# Fitting a minibinder to a DUF2508 domain

How can a small protein cover a patch of greasy side chains without burying the neighboring charges unpaired? That is the problem posed by this mostly helical site on a DUF2508 domain-containing protein from Clostridiaceae. The binder is a 92-residue helical miniprotein.

Target sequence: MDRRLILDVVFEKIQYTNEQKEIMYAIEDAKEEWDSANSMFQLVKDPQLIDYAIHKENAAKSKYLFYLAKAKELGICMNLGYTIEKG

Starting binder: SSDVDLLEDILDEIEEMDEDDQEFLGMVAANVTAYVAKNYSGRRARRLVRRGRRLIRRIRRNLRRARRSGSSSWRGYYERKYGKKYRRLYNQ

Predicted starting complex, target first:
């Protein structure tokens, strides 16, 4: 199942604000960018293209972590399983 | 019910996804599990809740392990994940 389709189904059943939905979609978009860059890294052989793919993957990961932090600020996180040790 | 079936499918998809997305997908799994626990009863719903909680516990453990391994730099991350290919790029 496509990651975006998972969210569409979840949003049909579980109530989120429009801002929360936008952040959750942005997280999945960043993850798809991350996977795409990783696929590029696997396929390319030119050292300059390998370097480009690594930087794209790193940028996508940074975007993912940014929106994940926003999701935590907006209370999308359930405390049940996601109090991750930051200290 | 058909809602429980659909929510089970969501948990199945989350469980099959790769480790890199586990923190976010764990949040989604927790929300789905809590929704089922609040809105449904019966043997199948309780089984699904128990499965969801087990999945969340596994994800928490994996994220703790990843944090404790001390990978704090993108160079370290890429070296571990892509070994030979990364070393060829940055060590030659």
């Amino acid at each position: 199942m496509d990651r975006r389709l998972i969210l569409d189904v979840v949003f049909e059943k579980i109530q989120y604000t429009n801002e929360q939905k936008e952040i959750m979609y942005a997280i999945e978009d960043a993850k798809e960018e991350w996977d795409s860059a990783n696929s590029m890294f696997q396929l390319v052989k030119d050292p300059q293209l390998i370097d480009y793919a690594i930087h794209k993957e790193n940028a996508a990961k940074s975007k993912y972590l940014f929106y994940l932090a926003k999701a935590k600020e907006l209370g999308i996180c359930m405390n049940l399983g996601y109090t991750i040790e930051k200290g | 019910s058909s809602d429980v079936d659909l929510l089970e499918d969501i948990l199945d998809e989350i469980e099959e996804m790769d480790e890199d997305d586990q923190e976010f997908l764990g949040m989604v799994a927790a929300n789905v599990t809590a929704y089922v626990a609040k809105n449904y009863s019966g043997r199948r719903a309780r089984r699904l809740v128990r499965r969801g909680r087990r999945l969340i516990r596994r994800i928490r453990r994996n994220l703790r392990r990843a944090r404790r391994s001390g990978s704090s730099s993108w160079r370290g991350y890429y070296e571990r994940k892509y070994g030979k290919k990364y070393r060829r790029l940055y060590n030659q």

The structures and binding effects here are all computed estimates, and none has been measured. Each variant is built on and compared with the reference, the best design up to that point. Target residues are labelled as such, and all others belong to the binder.

## Y to F at position 86

Is this substitution bad news for binding? No, the prediction is neutral. Y86, in the fourth helix, rests against target I54, and F86 does the same, which suggests that the hydroxyl adds little. The starting design remains the reference.

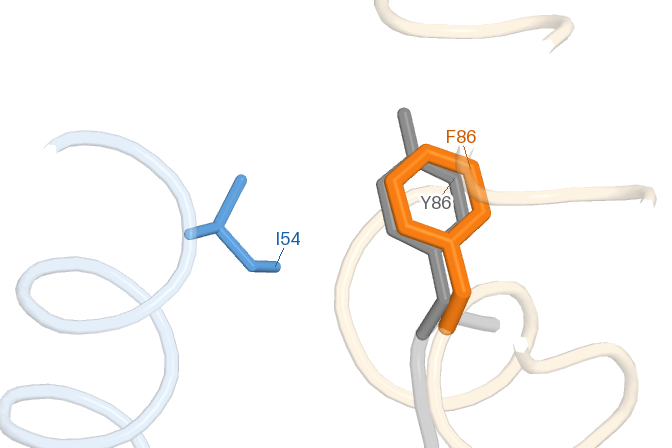
Y to F at position 86 beside target I54, with the old side chain gray, the new one orange and target residues blue. Each close-up shows one of several predicted models, with close polar atoms joined by dashes; a bond that most other predictions lack is treated as absent in the text.

## L to G at position 25

Does glycine here leave binding intact? Yes, predicted binding is essentially untouched. L25, in the second helix, only grazes target R3 and E28, and G25 has no lasting contact. The leucine probably contributes too little to be missed. The reference stays.

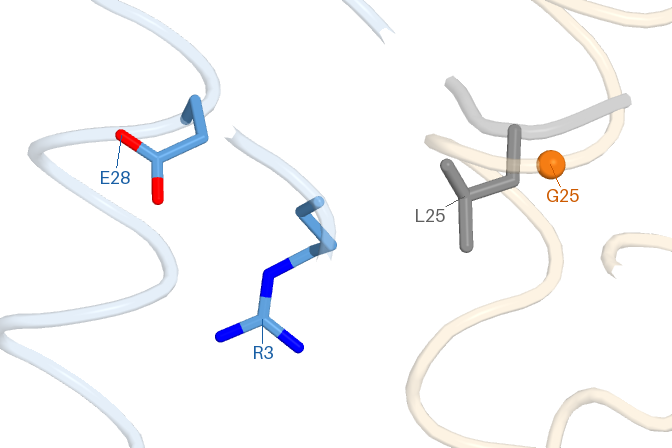
L to G at position 25, with target R3 and E28.

## N to W at position 31

Does tryptophan here hurt binding? Yes, it is predicted to. N31, in the second helix, hydrogen-bonds to target Y16 and the backbone of target I76, and touches target M78. The variant cannot be placed reliably, perhaps because the large ring does not fit. It is dropped.

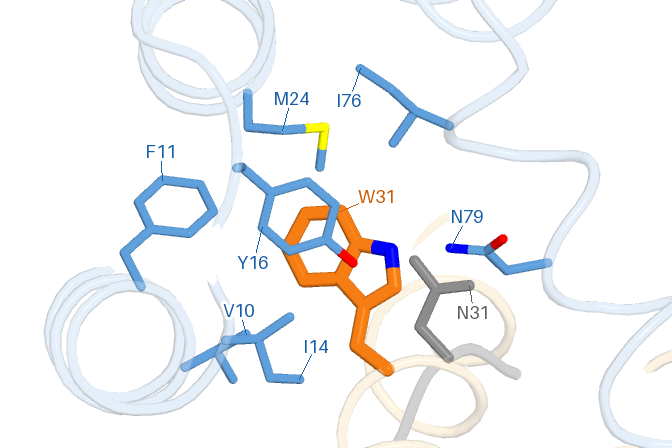
N to W at position 31, with target I14, Y16 and I76.

## G to F at position 26, N to I at 31, Y to S at 78

Would this trio disrupt binding? Yes, severely in the model, and it is discarded. G26 has no regular target partner, but Y78 lies against target I54 and E57 and hydrogen-bonds to the backbone of target I54 and N58. Serine removes that ring, while isoleucine removes N31's amide. With no dependable pose, the blame cannot be divided.

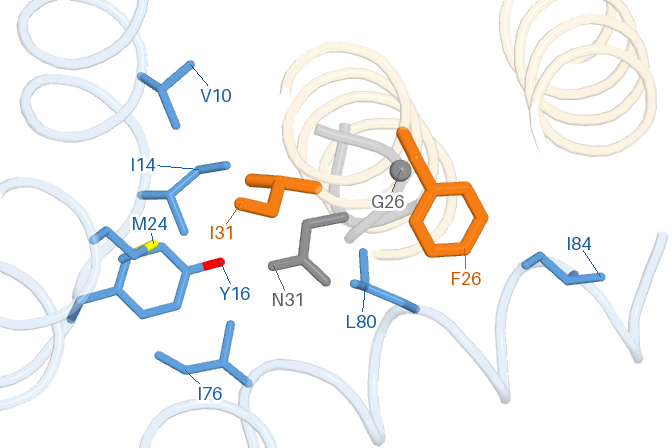
N to I at position 31 and G to F at 26, with target Y16, I76 and L80.

## M to W at position 17, G to Y at 26, L to W at 89

Are these aromatic rings bad news? Yes, predicted binding suffers badly. The loop residue M17 normally touches target R3 and I6, and L89 sits against target P47, I50 and D51. Crowding is plausible at any of the substituted positions, but the variant's placement is too uncertain to tell. The reference is unchanged.

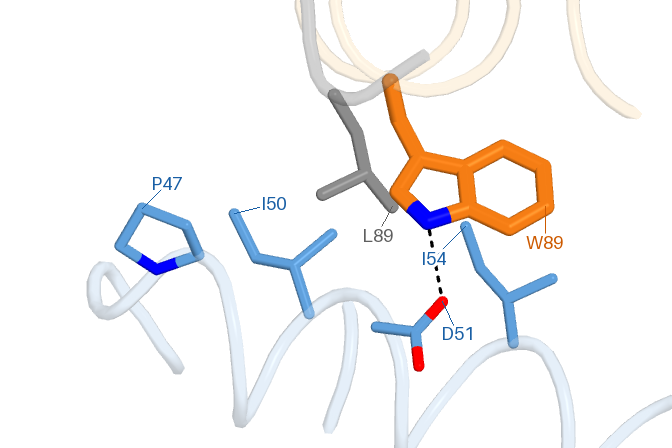
L to W at position 89, with target P47, I50, D51 and I54.

## G to F at position 26, N to Y at 31, L to N at 89

Does this combination leave binding intact? No, modelled binding is greatly impaired, and the variant is set aside. Rings replace G26 and the hydrogen-bonding N31, and a polar amide replaces the leucine beside target I50. No trustworthy pose emerges. An aromatic residue at 26 recurs in these steep losses, though never alone.

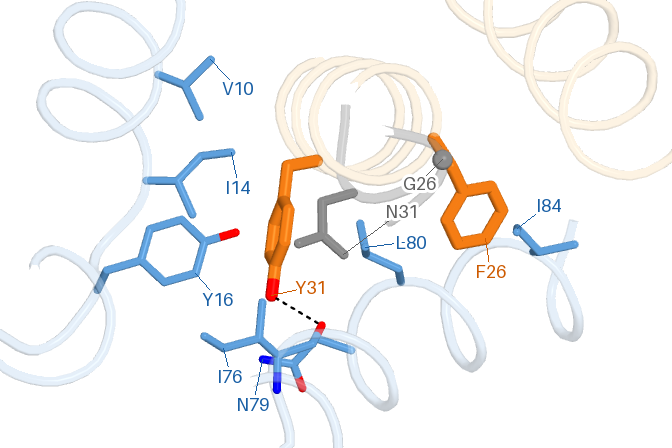
N to Y at position 31 and G to F at 26, with target Y16, I76 and L80.

## E to D at position 23, A to S at 30

Does this pair hurt binding? Yes, computed binding falls, so neither is kept. E23 touches target L68 and forms a salt bridge with target K72, while A30 has no consistent partner. The shorter aspartate may struggle to reach the lysine, but without a reliable pose that is conjecture.

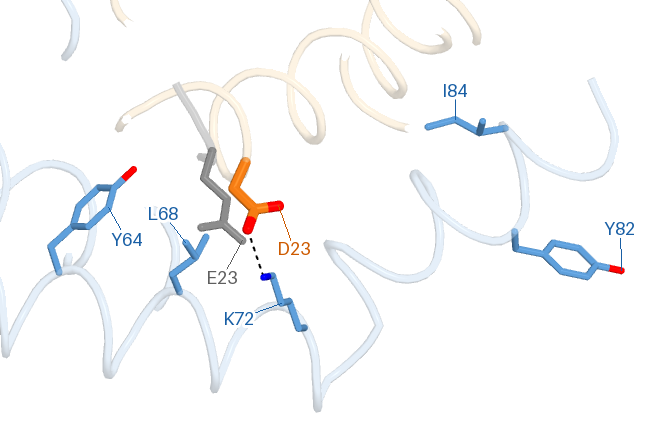
E to D at position 23, with target L68 and K72.

## Y to H at position 82, L to M at 89

Would these substitutions disrupt binding? No, predicted binding looks undisturbed. Y82 hydrogen-bonds to target N38 and E57 and leans on target F41, whereas H82 touches target I54 instead. M89 keeps only target I50 among the leucine's partners. This end of the fourth helix seems adaptable, but the reference stands.

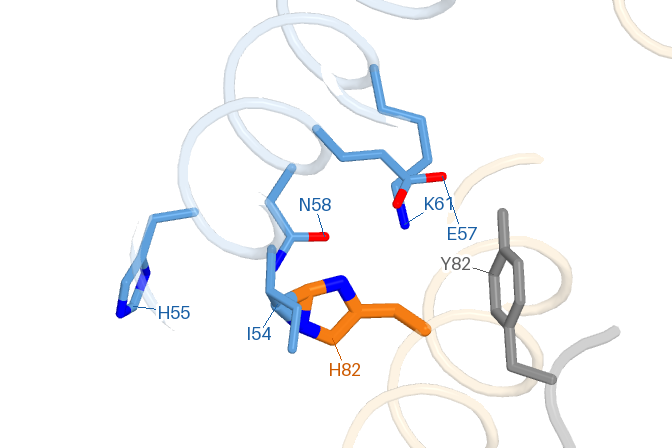
Y to H at position 82, with target I54, E57 and N58 and the old binder overlaid on the new pose.

## A to V at position 30, K to V at 85, Y to N at 90

Is this set bad news for binding? No, the forecast is about level. V30 picks up target L80. V85 still touches target F41 but lacks the lysine's hydrogen bonds to the target backbone, and N90 loses the tyrosine's bond to target D51. Either those bonds matter little or the new packing offsets them. Nothing carries forward.

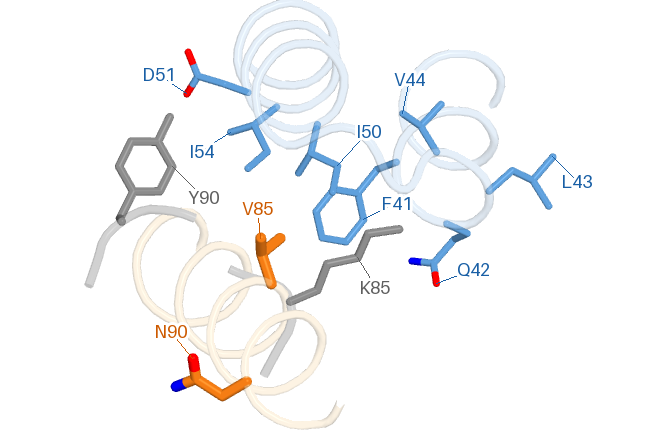
K to V at position 85 and Y to N at 90, with target F41, V44 and D51.

## R to M at position 67

Does methionine here leave binding intact? No, it impairs predicted binding and is dropped. Neither side chain holds a steady target contact from this spot in the third helix. Elsewhere, D18 loses its salt bridge with target K31 but also escapes the like charge of target D35. The contacts offer no clear explanation.

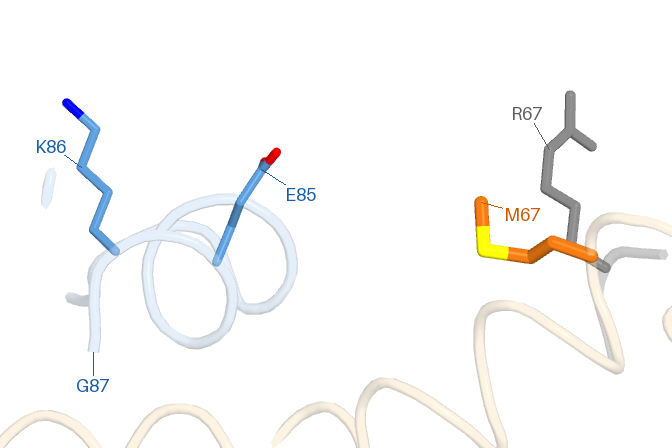
R to M at position 67, with target E85, K86 and G87.

## I to V at position 14, E to D at 23, L to R at 89

Do these substitutions hurt binding? Yes, the prediction worsens, and the reference holds. I14 has no persistent target contact, D23 again shortens the partner of target K72, and R89 puts a charge where leucine meets target P47 and I50. The pose is unresolved, leaving the repeated aspartate a suspect only.

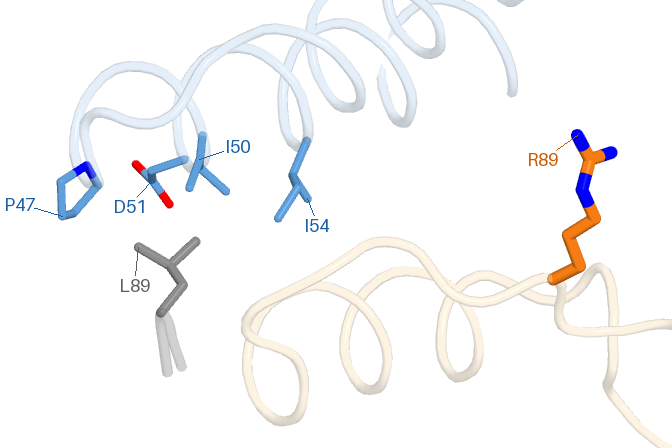
L to R at position 89, overlaid on the earlier pose, with target P47, I50 and D51.

## D to I at position 9, E to A at 16, Y to W at 78

Would this trio disrupt binding? No, it greatly enhances predicted binding and becomes the reference. In the first helix, D9 has no stable partner, whereas I9 settles against target M1 and I6. Position 16 stays out of contact. W78 keeps the tyrosine's packing against target I54 and E57, extends it to target N58, and hydrogen-bonds to that residue. Broader nonpolar coverage is a plausible cause, though no substitution can be credited alone.

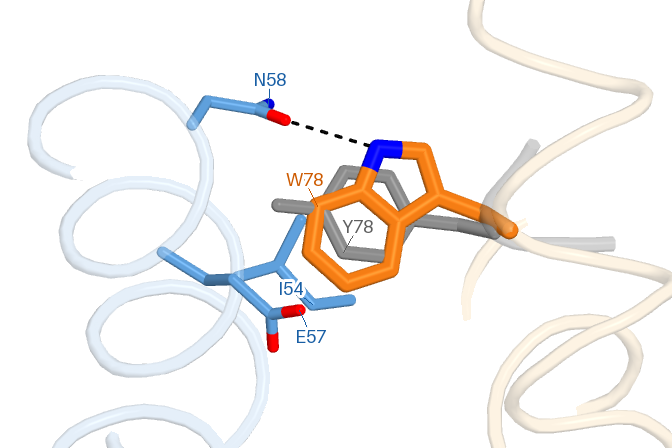
Y to W at position 78, with target I54, E57 and N58.

## Y to F at position 35, R to F at 67

Are these phenylalanines bad news? Yes, expected binding drops sharply, and both are discarded. F35 touches target I14 just as Y35 does. F67 removes a like charge near target K72 and gains no partner, while F24 loses touch with target I76. These modest changes hardly explain the drop, although replacing R67 has again accompanied a loss.

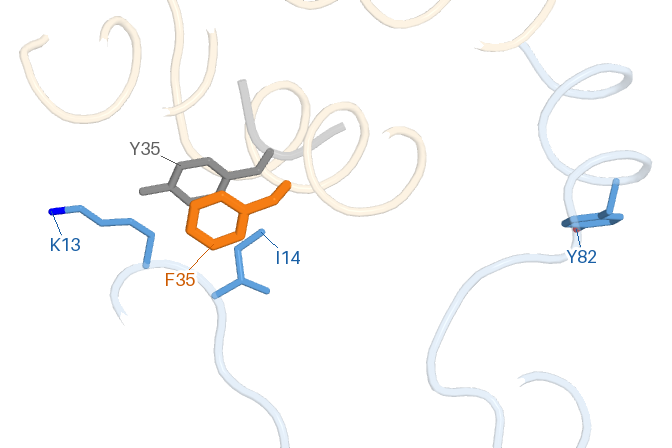
Y to F at position 35, with target K13 and I14.

## D to S at position 21

Does serine here leave binding intact? Yes, and the model shows an improvement, making this the reference. D21, early in the second helix, forms a salt bridge with target K31. S21 gives that up, yet touches target K31 and W34 and makes a backbone hydrogen bond with target Y64. A small neutral residue may be easier to bury here, near target E28, than a carboxylate.

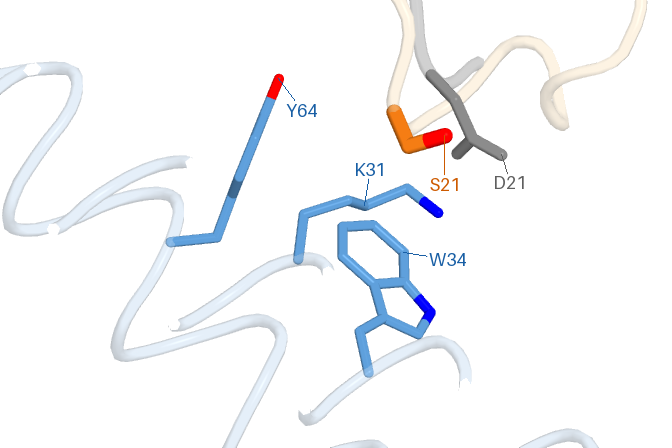
D to S at position 21, with target K31, W34 and Y64.

## L to N at position 6, F to Y at 24, R to Y at 64

Does this set hurt binding? Yes, the predicted loss is large, so the reference stays. L6 covers target V9 and V10, whereas N6 merely brushes target V9. F24 nestles among target L7, M24, I27, E28, Y64, L68 and I76, but Y24 keeps only target M24, I27 and L68, and the binder shifts. Position 64 has no steady contact either way. Polar groups probably suit these greasy surfaces poorly, though their separate effects are unknown.

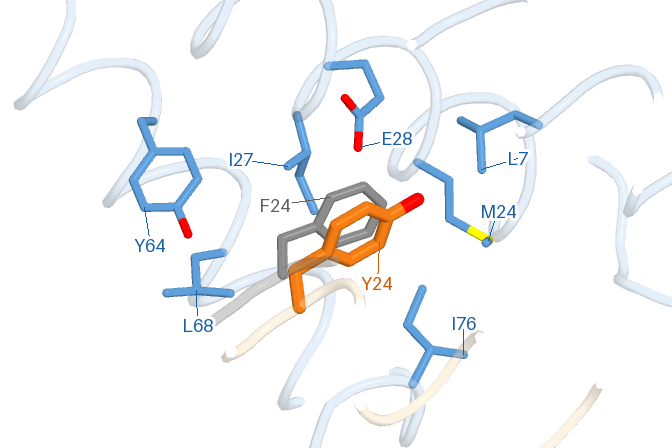
F to Y at position 24, with target L7, M24, I27, L68 and I76.

## L to W at position 25, Y to R at 35

Would this pair disrupt binding? No, computed binding improves, and the variant becomes the reference. L25 reaches only target R3, while W25 spans target R3, I6, L7 and E28 and hydrogen-bonds to the last. R35 keeps the tyrosine's contact with target K13, bonds to its backbone and also touches target I14. Tryptophan may fill space that leucine leaves unused, consistent with glycine's neutral result, but the credit belongs to the pair.

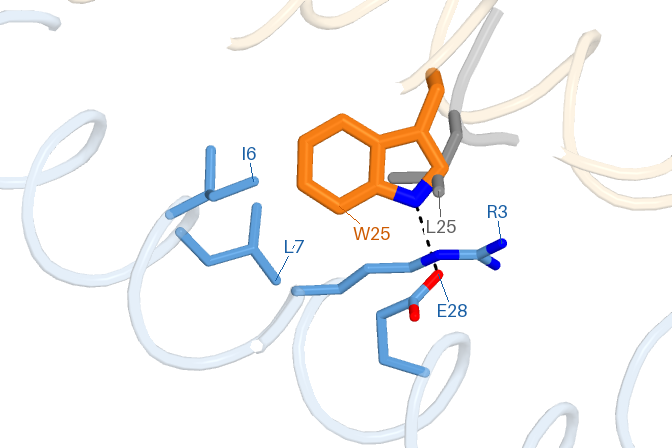
L to W at position 25, with target R3, I6, L7 and E28.

## N to V at position 31, L to K at 89

Is this pair bad news for binding? No, the prediction barely moves. V31 trades the asparagine's hydrogen bonds for packing against target I14 and C77, hinting that size matters more here than polarity. K89 leaves target I50 and only skims target D51. Neither is adopted.

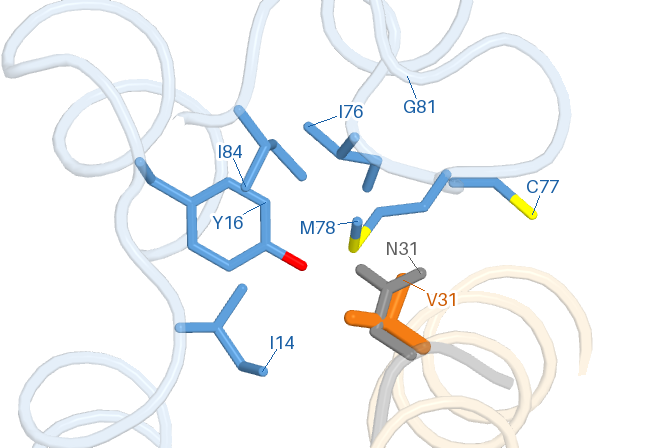
N to V at position 31, with target I14, Y16, I76 and C77.

## D to R at position 20

Does this charge reversal leave binding intact? Yes, modelled binding is essentially the same. Both residues lie against target W34 and hydrogen-bond through their backbone to target Y64, and neither interaction needs a particular charge. The reference keeps D20.

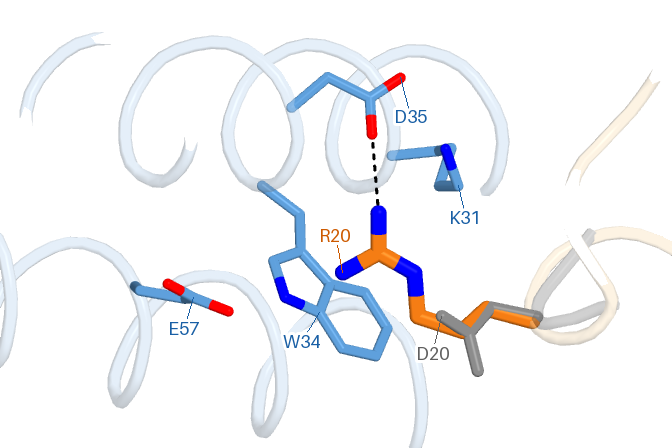
D to R at position 20, with target K31, W34 and D35.

## Y to R at position 77

Does arginine here hurt binding? No, predicted binding is essentially unchanged. Y77 hydrogen-bonds to target W34 and E57 and rests on target K61. R77 loses these contacts and brings a like charge near that lysine, so the contacts do not explain the tolerance. The reference keeps Y77.

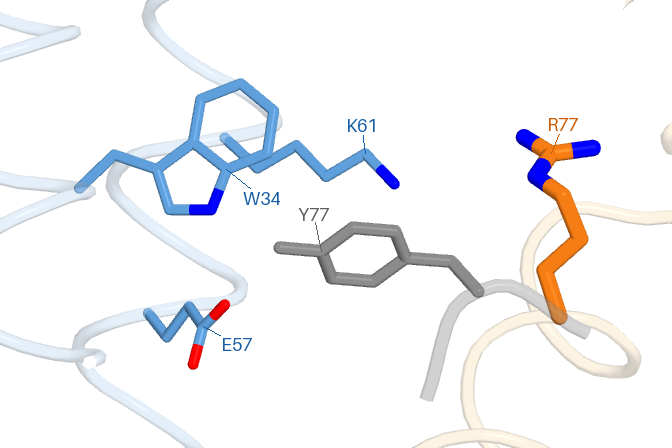
Y to R at position 77, with target W34, E57 and K61.

## What does this target want from a binder?

The best design carries D to I at position 9, E to A at 16, D to S at 21, L to W at 25, Y to R at 35 and Y to W at 78. Its interface is modelled with confidence, and its predicted binding is far better than the starting design's.

Final binder: SSDVDLLEIILDEIEAMDEDSQEFWGMVAANVTARVAKNYSGRRARRLVRRGRRLIRRIRRNLRRARRSGSSSWRGYWERKYGKKYRRLYNQ

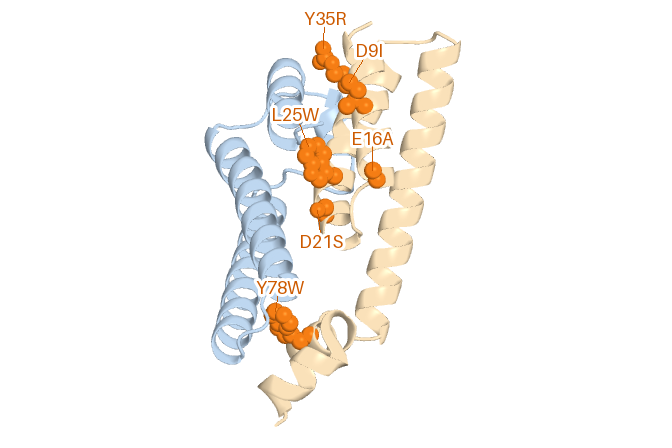
The final complex, with the target pale blue, the binder pale orange and side chains that differ from the start as orange spheres.

The predictions favor a nonpolar center: L6 and I9 along the target's first helix, F24 among target L7, M24, I27, L68 and I76, and W25 reaching from target I6 and L7 to a hydrogen bond with target E28. W78 covers a second patch around target I54 and N58. Support for these choices comes from contacts and combined substitutions.

Around them, the predictions favor a small neutral residue at 21, the only improvement isolated to one substitution. They also favor a long acidic side chain at 23 for target K72, a compact residue at 31, arginine at 35 beside target K13, and keeping R67, for reasons that remain unclear. Positions 20, 77, 82, 85, 86 and 90 tolerate the replacements tried.

The predictions argue against tryptophan at 31 and, less certainly because other substitutions accompany them, against aromatic rings at 26, aspartate at 23 and added polar groups at 6 or 24.